Target: tRNA-specific adenosine deaminase from Sutterella sp. AM11-39, possibly a single domain of it.

Target sequence: MSTDPELDRRLMQEALRMAKLAYDNDEVPVGAVIAMDGNIVAAAMNEVVTRHDPTAHAEMLVIRKAAAMLGNERLNGATLYVTLEPCPMCAAACSLARLARVVWGADDPDCGGMRGAIDVAAKAHLNHRPEMTPGVRRAECEKILQDFFKAKRKKAQA

Starting minibinder sequence: MRLLMIDGFLVVLNEGLNPELVQMMIYDKDGNVRYADPVPRKEAEEIARAQVEKVKKRLARRAQ

Co-folded model of the target and the binder:
């Protein structure tokens, strides 16, 4: 398996565009795309507030969309690009979906499920562990989150 | 991959292995994503036009 850093940066840019849409909808600005052979087959953003669903993370929604687009619950050969390291729930979902690779921008050392707080696939002995590529467009992925929570603090003070 | 331009919005229709669906992305004139969902292939152009109209109305309200 070969990786193409320029392709990874282009696809993460699309995940960032989804995160910006989440930001504009007053959602925690996490965005995700799933690609097969370099082509986007699904895109989603965080919709926890919009759907009143605590599990409606960008990763969960984009996996469901990709499964529909591929006609298969197994997403072998597909790569997930997400702006923030998947939480434990989404990390397990990535293994269940049999994603070939998970690429993320910002690390989550406190709550991350790929490696930050826990390596869920390893601890739970899941039968599939995606390849991991951290830190693609890290600064931009961190900034949109920082800007969002800074804006939230200002609203809470007003 | 199929591209449409509707009223200055770029519509991208990406294919998967399910022949009945396409992944639709709609970008505004500034390159911001305004729509991203799977849609039925046979209805894709109709849905794209309807979504562009909704986005145009939403953006017009924000400009006021």
């Amino acid at each position: 398996m070969s990786t193409d850093p320029e392709l990874d940066r282009r696809l993460m840019q699309e995940a960032l565009r989804m995160a910006k849409l989440a930001y504009d909808n007053d959602e925690v600005p996490v965005g995700a795309v799933i690609a097969m052979d370099g082509n986007i087959v699904a895109a989603a953003m965080n919709e926890v507030v919009t759907r009143h669903d605590p599990t409606a993370h960008a990763e969960m929604l984009v996996i469901r969309k990709a499964a529909a687009m591929l006609g298969n619950e197994r997403l072998n050969g597909a790569t997930l690009y997400v702006t923030l390291e998947p939480c434990p729930m989404c990390a397990a979902a990535c293994s269940l979906a049999r994603l070939a690779r998970v690429v993320w921008g910002a690390d989550d050392p406190d709550c991350g499920g790929m490696r930050g707080a826990i390596d869920v696939a390893a601890k739970a002995h899941l039968n599939h562990r995606p390849e991991m590529t951290p830190g693609v467009r890290r600064a931009e992925c961190e900034k949109i989150l920082q800007d969002f929570f800074k804006a939230k603090r200002k609203k809470a003070q007003a | 991959m199929r591209l449409l331009m509707i009223d200055g919005f770029l519509v991208v229709l990406n294919e998967g292995l399910n022949p009945e669906l396409v992944q639709m992305m709609i970008y505004d004139k500034d390159g911001n994503v305004r729509y991203a969902d799977p849609v039925p292939r046979k209805e894709a152009e109709e849905i794209a036009r309807a979504q562009v109209e909704k986005v145009k109305k939403r953006l017009a309200r924000r400009a006021q």

Structures and outcomes alike are computed rather than measured, with each effect judged by comparing predicted interfaces.

## Candidate 1

G16A+A36R+R62G is predicted to weaken binding greatly. In the starting binder, A36 on strand 4 rests against target M18, and its backbone hydrogen-bonds to target K65. The binder's loop residue G16 and helix residue R62 only graze the target. The candidate cannot be placed reliably. Arginine may be too large for position 36, but the three effects are not separated. The starting sequence remains the working design.

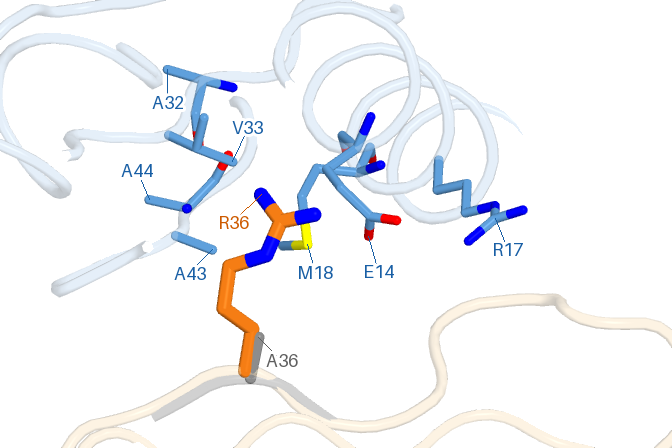
A36R overlaid on the earlier pose near target E14, R17, M18 and A43, with the old side chain gray, the new one orange and target residues blue. Dashes in these pictures mark polar contacts in a single prediction; the description keeps to bonds found in a majority of the models.

## Candidate 2

With N18L+L21Y+A36W, predicted binding is much weaker. Binder N18, in a loop, hydrogen-bonds to the backbone of target A68 and M69, while binder L21 on strand 3 leans on that same A68. No dependable complex emerges after the edits. A second bulky replacement at position 36 suggests limited room, though losing the asparagine amide or enlarging the leucine could matter as much. The edits are dropped.

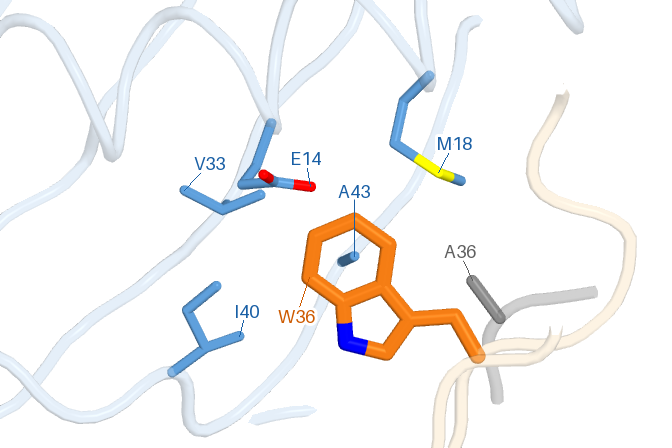
A36W among target E14, M18, I40 and A43.

## Candidate 3

E46R leaves predicted binding about the same. Neither side chain at this position on the binder's helix touches the target consistently, which probably explains why reversing the charge matters so little. Elsewhere, binder Y27 gains contact with target R17 without evident benefit. The working design keeps E46.

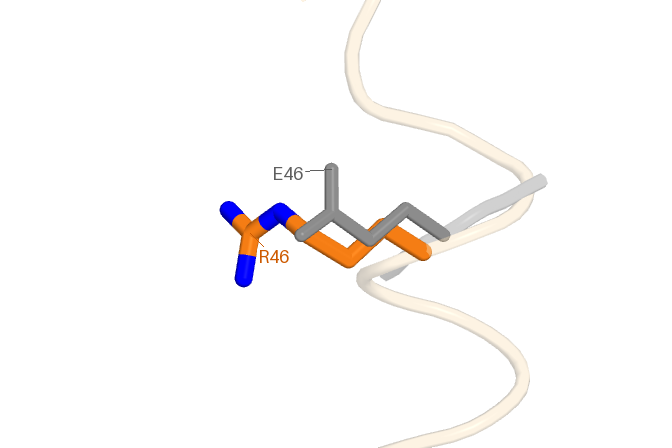
E46R, with no target residue close enough to draw.

## Candidate 4

Q23A+V33A+D37E is expected to hurt badly. Binder Q23 on strand 3 lies against target V41, A42 and M69. Binder V33, in a loop, covers target R17 and M18, and binder D37 on strand 4 forms a salt bridge with target K65. The edits shorten two packing side chains and lengthen the acidic one, but the resulting placement is too uncertain to show which matters. None is kept.

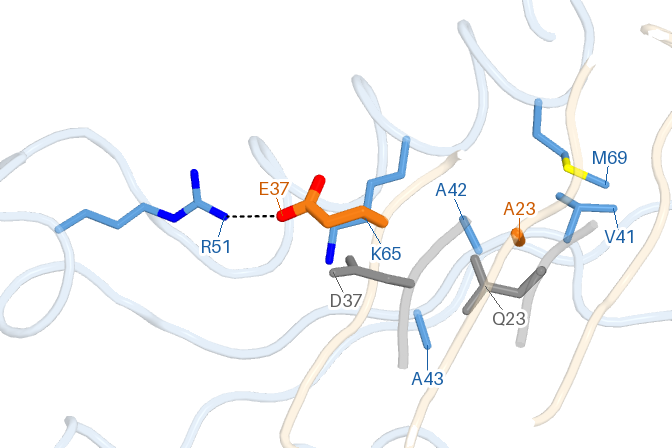
Q23A and D37E beside target V41, A42, K65 and M69.

## Candidate 5

E15D makes no appreciable difference to predicted binding. Both acids at this binder loop position merely brush target V41 and M69, so shortening the side chain while keeping its charge seems to disturb little. Binder Y27 and V33 pick up contacts with target R17 and L21, respectively. The working design is unchanged.

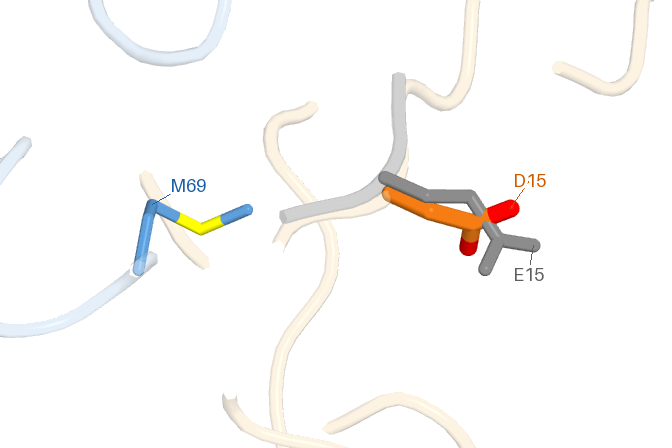
E15D next to target M69.

## Candidate 6

G31Q is predicted to strengthen binding. The binder's loop glycine holds target R17 through a backbone hydrogen bond alone. Glutamine keeps that bond and adds one from its side chain, whose amide oxygen is a natural acceptor for arginine. This plausibly explains the gain, although binder L21 also settles against target M69. G31Q enters the working design.

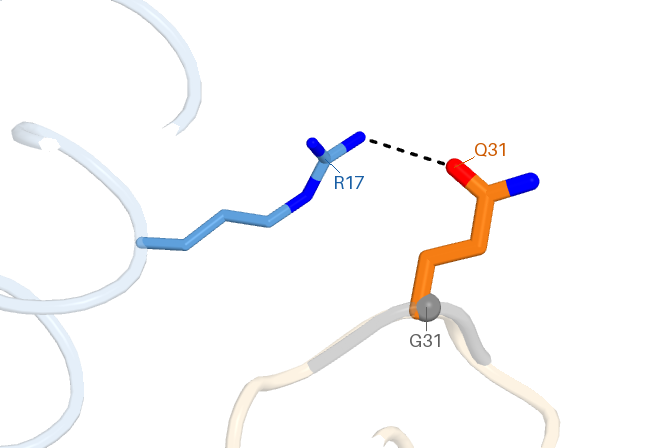
G31Q with target R17.

## Candidate 7

Predicted binding is weaker with N32D. In the binder's loop, N32 hydrogen-bonds to target K20, whereas aspartate lies against that lysine and forms a salt bridge. The exchange looks favorable, so the contacts do not explain the loss. The working design retains N32.

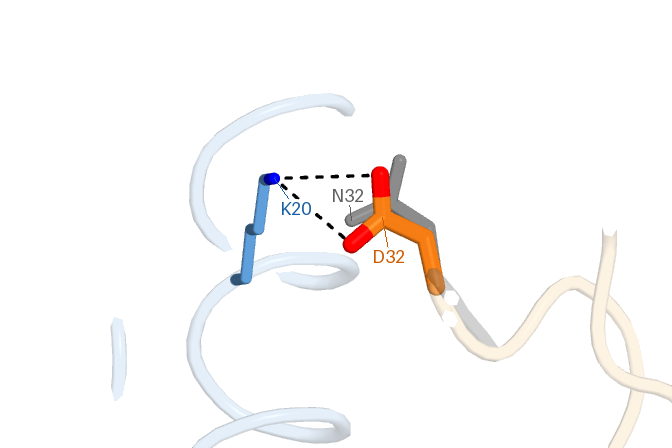
N32D beside target K20.

## Candidate 8

L17G+Q31D+V33A is expected neither to help nor to hurt. All three sit in binder loops. G17 keeps the backbone hydrogen bond to target M69 but loses leucine's contact with target L70. Binder D31 retains only the backbone bond to target R17. Binder A33 still touches that arginine but no longer reaches target M18, while binder A36 gains contact with target A43. The lost contacts may be dispensable, or opposing effects may cancel. The candidate is set aside.

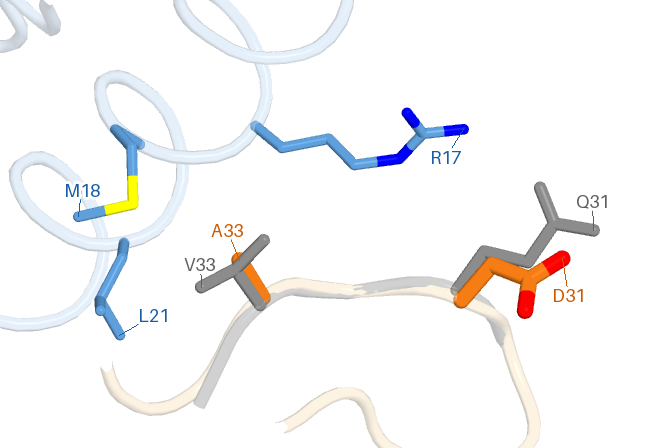
V33A and Q31D near target R17, M18 and L21.

## Candidate 9

V33A+R34Q gives stronger predicted binding. Binder A33 again keeps target R17 and gives up target M18. On strand 4, binder R34 had a salt bridge with target D24, while its replacement only skims target L21.

The gains appear elsewhere: binder N32 rests against target K20, binder A36 meets target A43, and binder R62 hydrogen-bonds to target N25. The smaller side chains may let the binder seat better, though neither edit can be credited alone. Both join the working design.

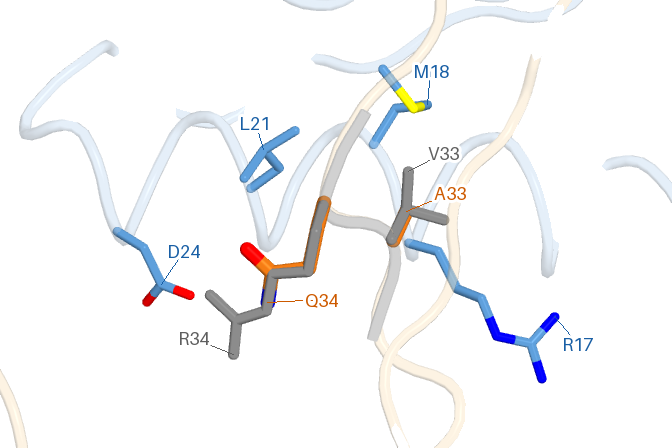
V33A and R34Q with target R17, M18, L21 and D24.

## Candidate 10

L21K+Y27R is predicted to weaken binding sharply. Both positions lie on binder strand 3, where L21 touches target A68, and Y27 hydrogen-bonds to target E14 while lying against target R17. The candidate has no trustworthy bound arrangement. Lysine brings charge to a nonpolar contact, and the new arginine may be repelled by target R17, so either could contribute. Both edits are discarded.

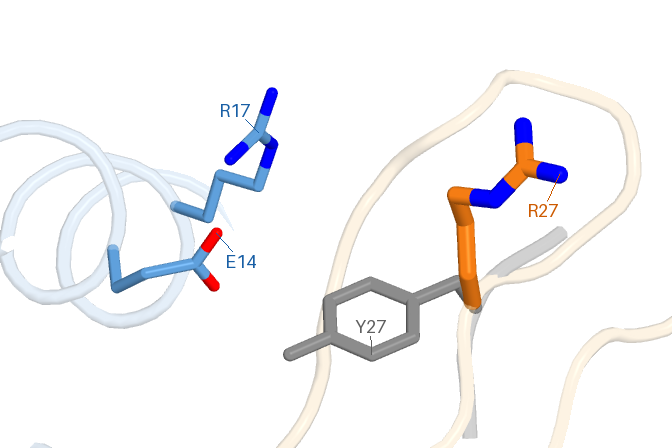
Y27R superimposed on the earlier pose, with target E14 and R17.

## Candidate 11

For L21A+R62E, predicted binding is far weaker. Beforehand, binder L21 contacts target A68, and binder R62 reaches from the helix to hydrogen-bond with target N25 and the backbone of target D24. The new contacts cannot be read with confidence. Alanine has less reach than leucine, and glutamate cannot donate hydrogen bonds as arginine does and may be repelled by target D24. The working design stays as it is.

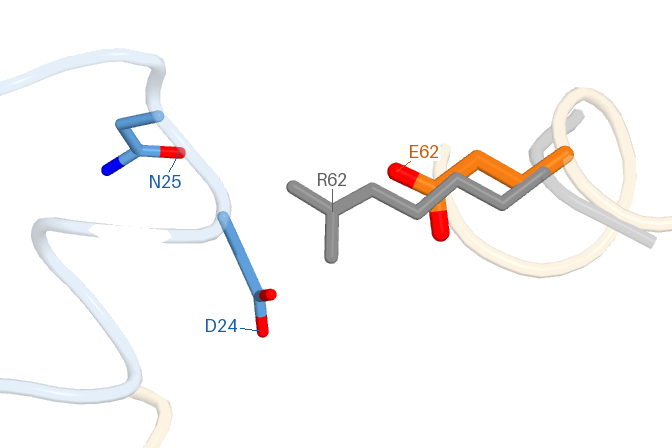
R62E laid onto the earlier pose beside target D24 and N25.

## Candidate 12

Y27P+R62K is expected to hurt severely. Proline removes the binder tyrosine that engages target E14 and R17, and it lacks the backbone NH used in strand pairing. Lysine preserves the charge at binder position 62 but may not reproduce arginine's bonds to target D24 and N25. With no convincing complex, the cause stays unresolved, and neither edit is retained.

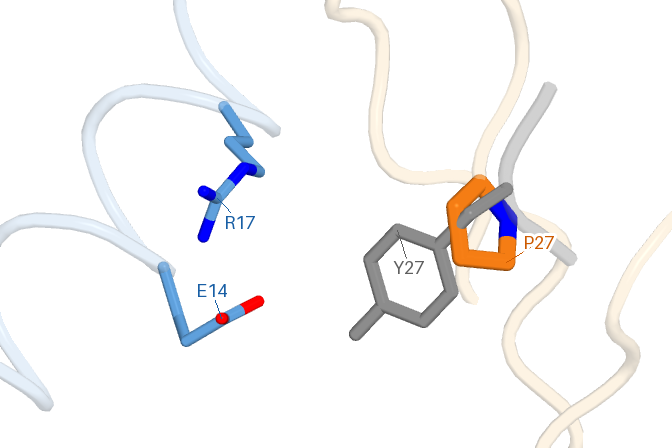
Y27P on the earlier pose, near target E14 and R17.

## Candidate 13

Y27I alone is predicted to weaken binding greatly. The binder loses its well-defined position on the target. Isoleucine is hydrophobic and suits a strand, so those properties appear insufficient here. Tyrosine probably matters for its hydroxyl, which can bond to target E14, its flat ring against target R17, or both. This reading also fits the arginine and proline candidates. Y27 stays in the working design.

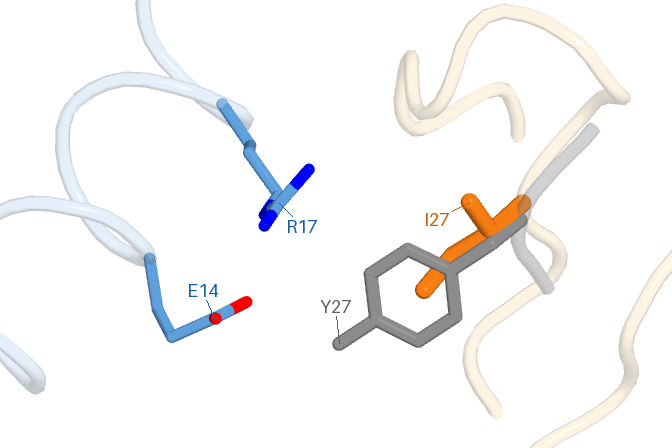
Y27I with target E14 and R17.

## Candidate 14

Predicted binding is much weaker after N18F+L21I+Q23N. The original binder residues together cover target V41, A42, A68 and M69. Phenylalanine removes a polar amide, isoleucine moves the branch nearer the backbone, and asparagine shortens the reach of position 23. Any of these might spoil the fit, and no reliable structure distinguishes them. The edits are not carried forward.

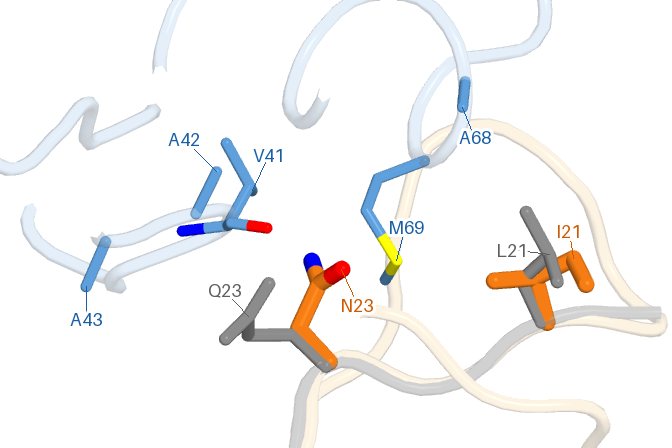
Q23N and L21I overlaid on the earlier pose, with target V41, A42, A43, A68 and M69.

## Candidate 15

E15R+Y35I is expected to hurt a great deal. Binder E15 in its loop scarcely reaches target V41 and M69, and binder Y35 on strand 4 only grazes target L21. Such light contacts do not explain why the candidate's placement becomes uncertain, though an effect on the binder's own fold is possible. The working design keeps both original residues.

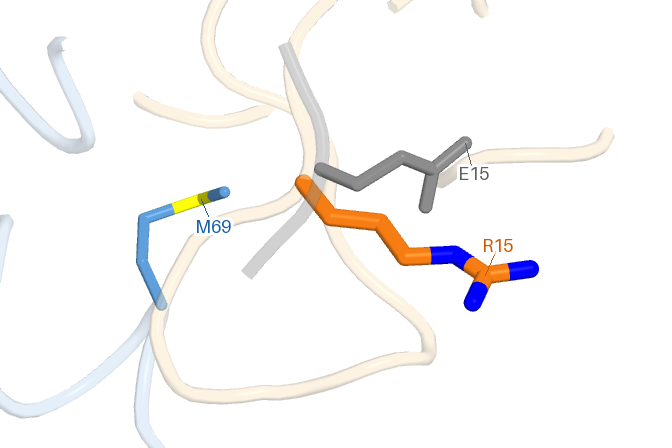
E15R placed on the earlier pose near target M69.

## Candidate 16

L17Y+V22T+A33S yields far weaker predicted binding. In the working design, L17 makes a backbone bond to target M69 and touches target L70. Binder V22 on strand 3 hardly meets target M69, and binder A33 sits against target R17. No clear binding mode remains. The tyrosine's bulk or the added polarity at the other two positions could be responsible. All three edits are dropped.

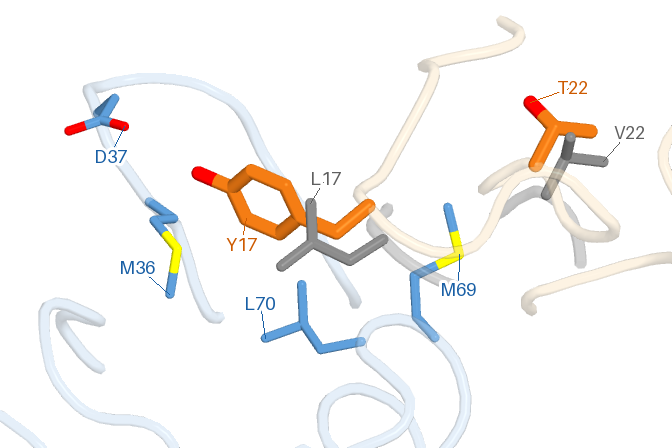
L17Y and V22T near target M36, D37, M69 and L70.

## Candidate 17

D37S is predicted to weaken binding drastically. Serine lacks the charge that lets binder D37 form its salt bridge with target K65, and this single edit leaves the complex poorly defined. The pairing therefore looks like an anchor. Candidate 4 keeps the charge with glutamate and also fares badly, so length may matter too, but its other edits cloud that inference. D37 is retained.

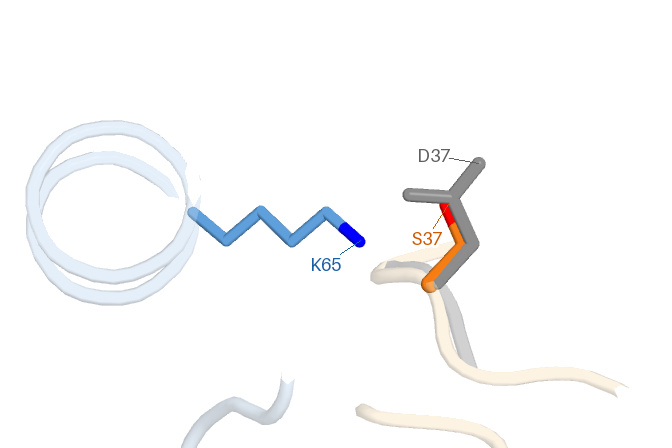
D37S superimposed on the earlier pose beside target K65.

## Candidate 18

G16A+L17G+Q23M is expected to help. In the binder's loop, A16 now rests on target M69, which glycine barely reached. Binder G17 gives up target L70 but preserves the backbone bond to target M69. On strand 3, binder M23 keeps glutamine's contacts with target V41, A42 and M69 and adds target A43.

A flexible, nonpolar methionine plausibly suits this hydrophobic patch, though its contribution is not isolated. G16A also appears in candidate 1, so that loss probably depends on the accompanying edits or sequence background. All three edits enter the working design.

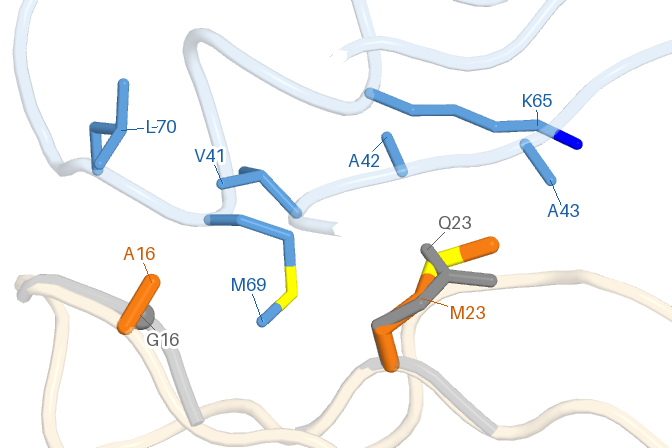
Q23M and G16A among target V41, A42, A43, M69 and L70.

## Final design

Candidate 18 is the best overall. It carries G16A+L17G+Q23M+G31Q+V33A+R34Q, and its predicted binding is far stronger than that of the starting binder, with a confidently modelled interface.

Final sequence: MRLLMIDGFLVVLNEAGNPELVMMMIYDKDQNAQYADPVPRKEAEEIARAQVEKVKKRLARRAQ

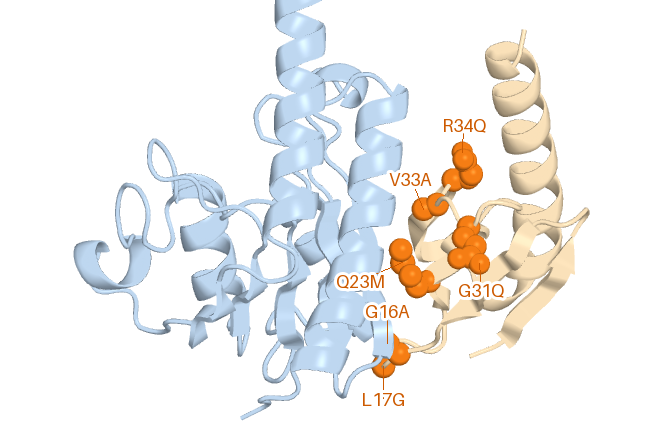
The whole final complex, with the target pale blue, the binder pale orange and side chains that differ from the start as orange spheres.

## What the predictions favor

The clearest preferences, each supported by a single edit, are tyrosine at binder position 27, facing target E14 and R17, and aspartate at 37, paired with target K65. Single edits also favor glutamine over glycine at binder position 31 and asparagine over aspartate at 32. In the final complex, however, binder Q31 shows only its backbone bond to target R17, so the reason for its benefit is uncertain.

Across target V41, A42, A43, A68 and M69, the predictions favor nonpolar cover from binder A16, L21 and M23, with a small residue at 36. Binder A33 and Q34 are favored as a pair, and binder R62 supplies hydrogen bonds to target D24 and N25. These preferences rest on combined edits. The modelled interface also includes bonds to the target's backbone from binder N14, G17 and N18, and packing by binder M25 and P38, neither of which is varied.

The predictions argue against removing the binder's Y27 ring or D37 charge and, more tentatively, against bulk at 36 or replacing the leucine at 21. Salt bridges need judging site by site: predicted binding weakens in a candidate that gains one with target K20 and strengthens in a candidate that gives one up with target D24.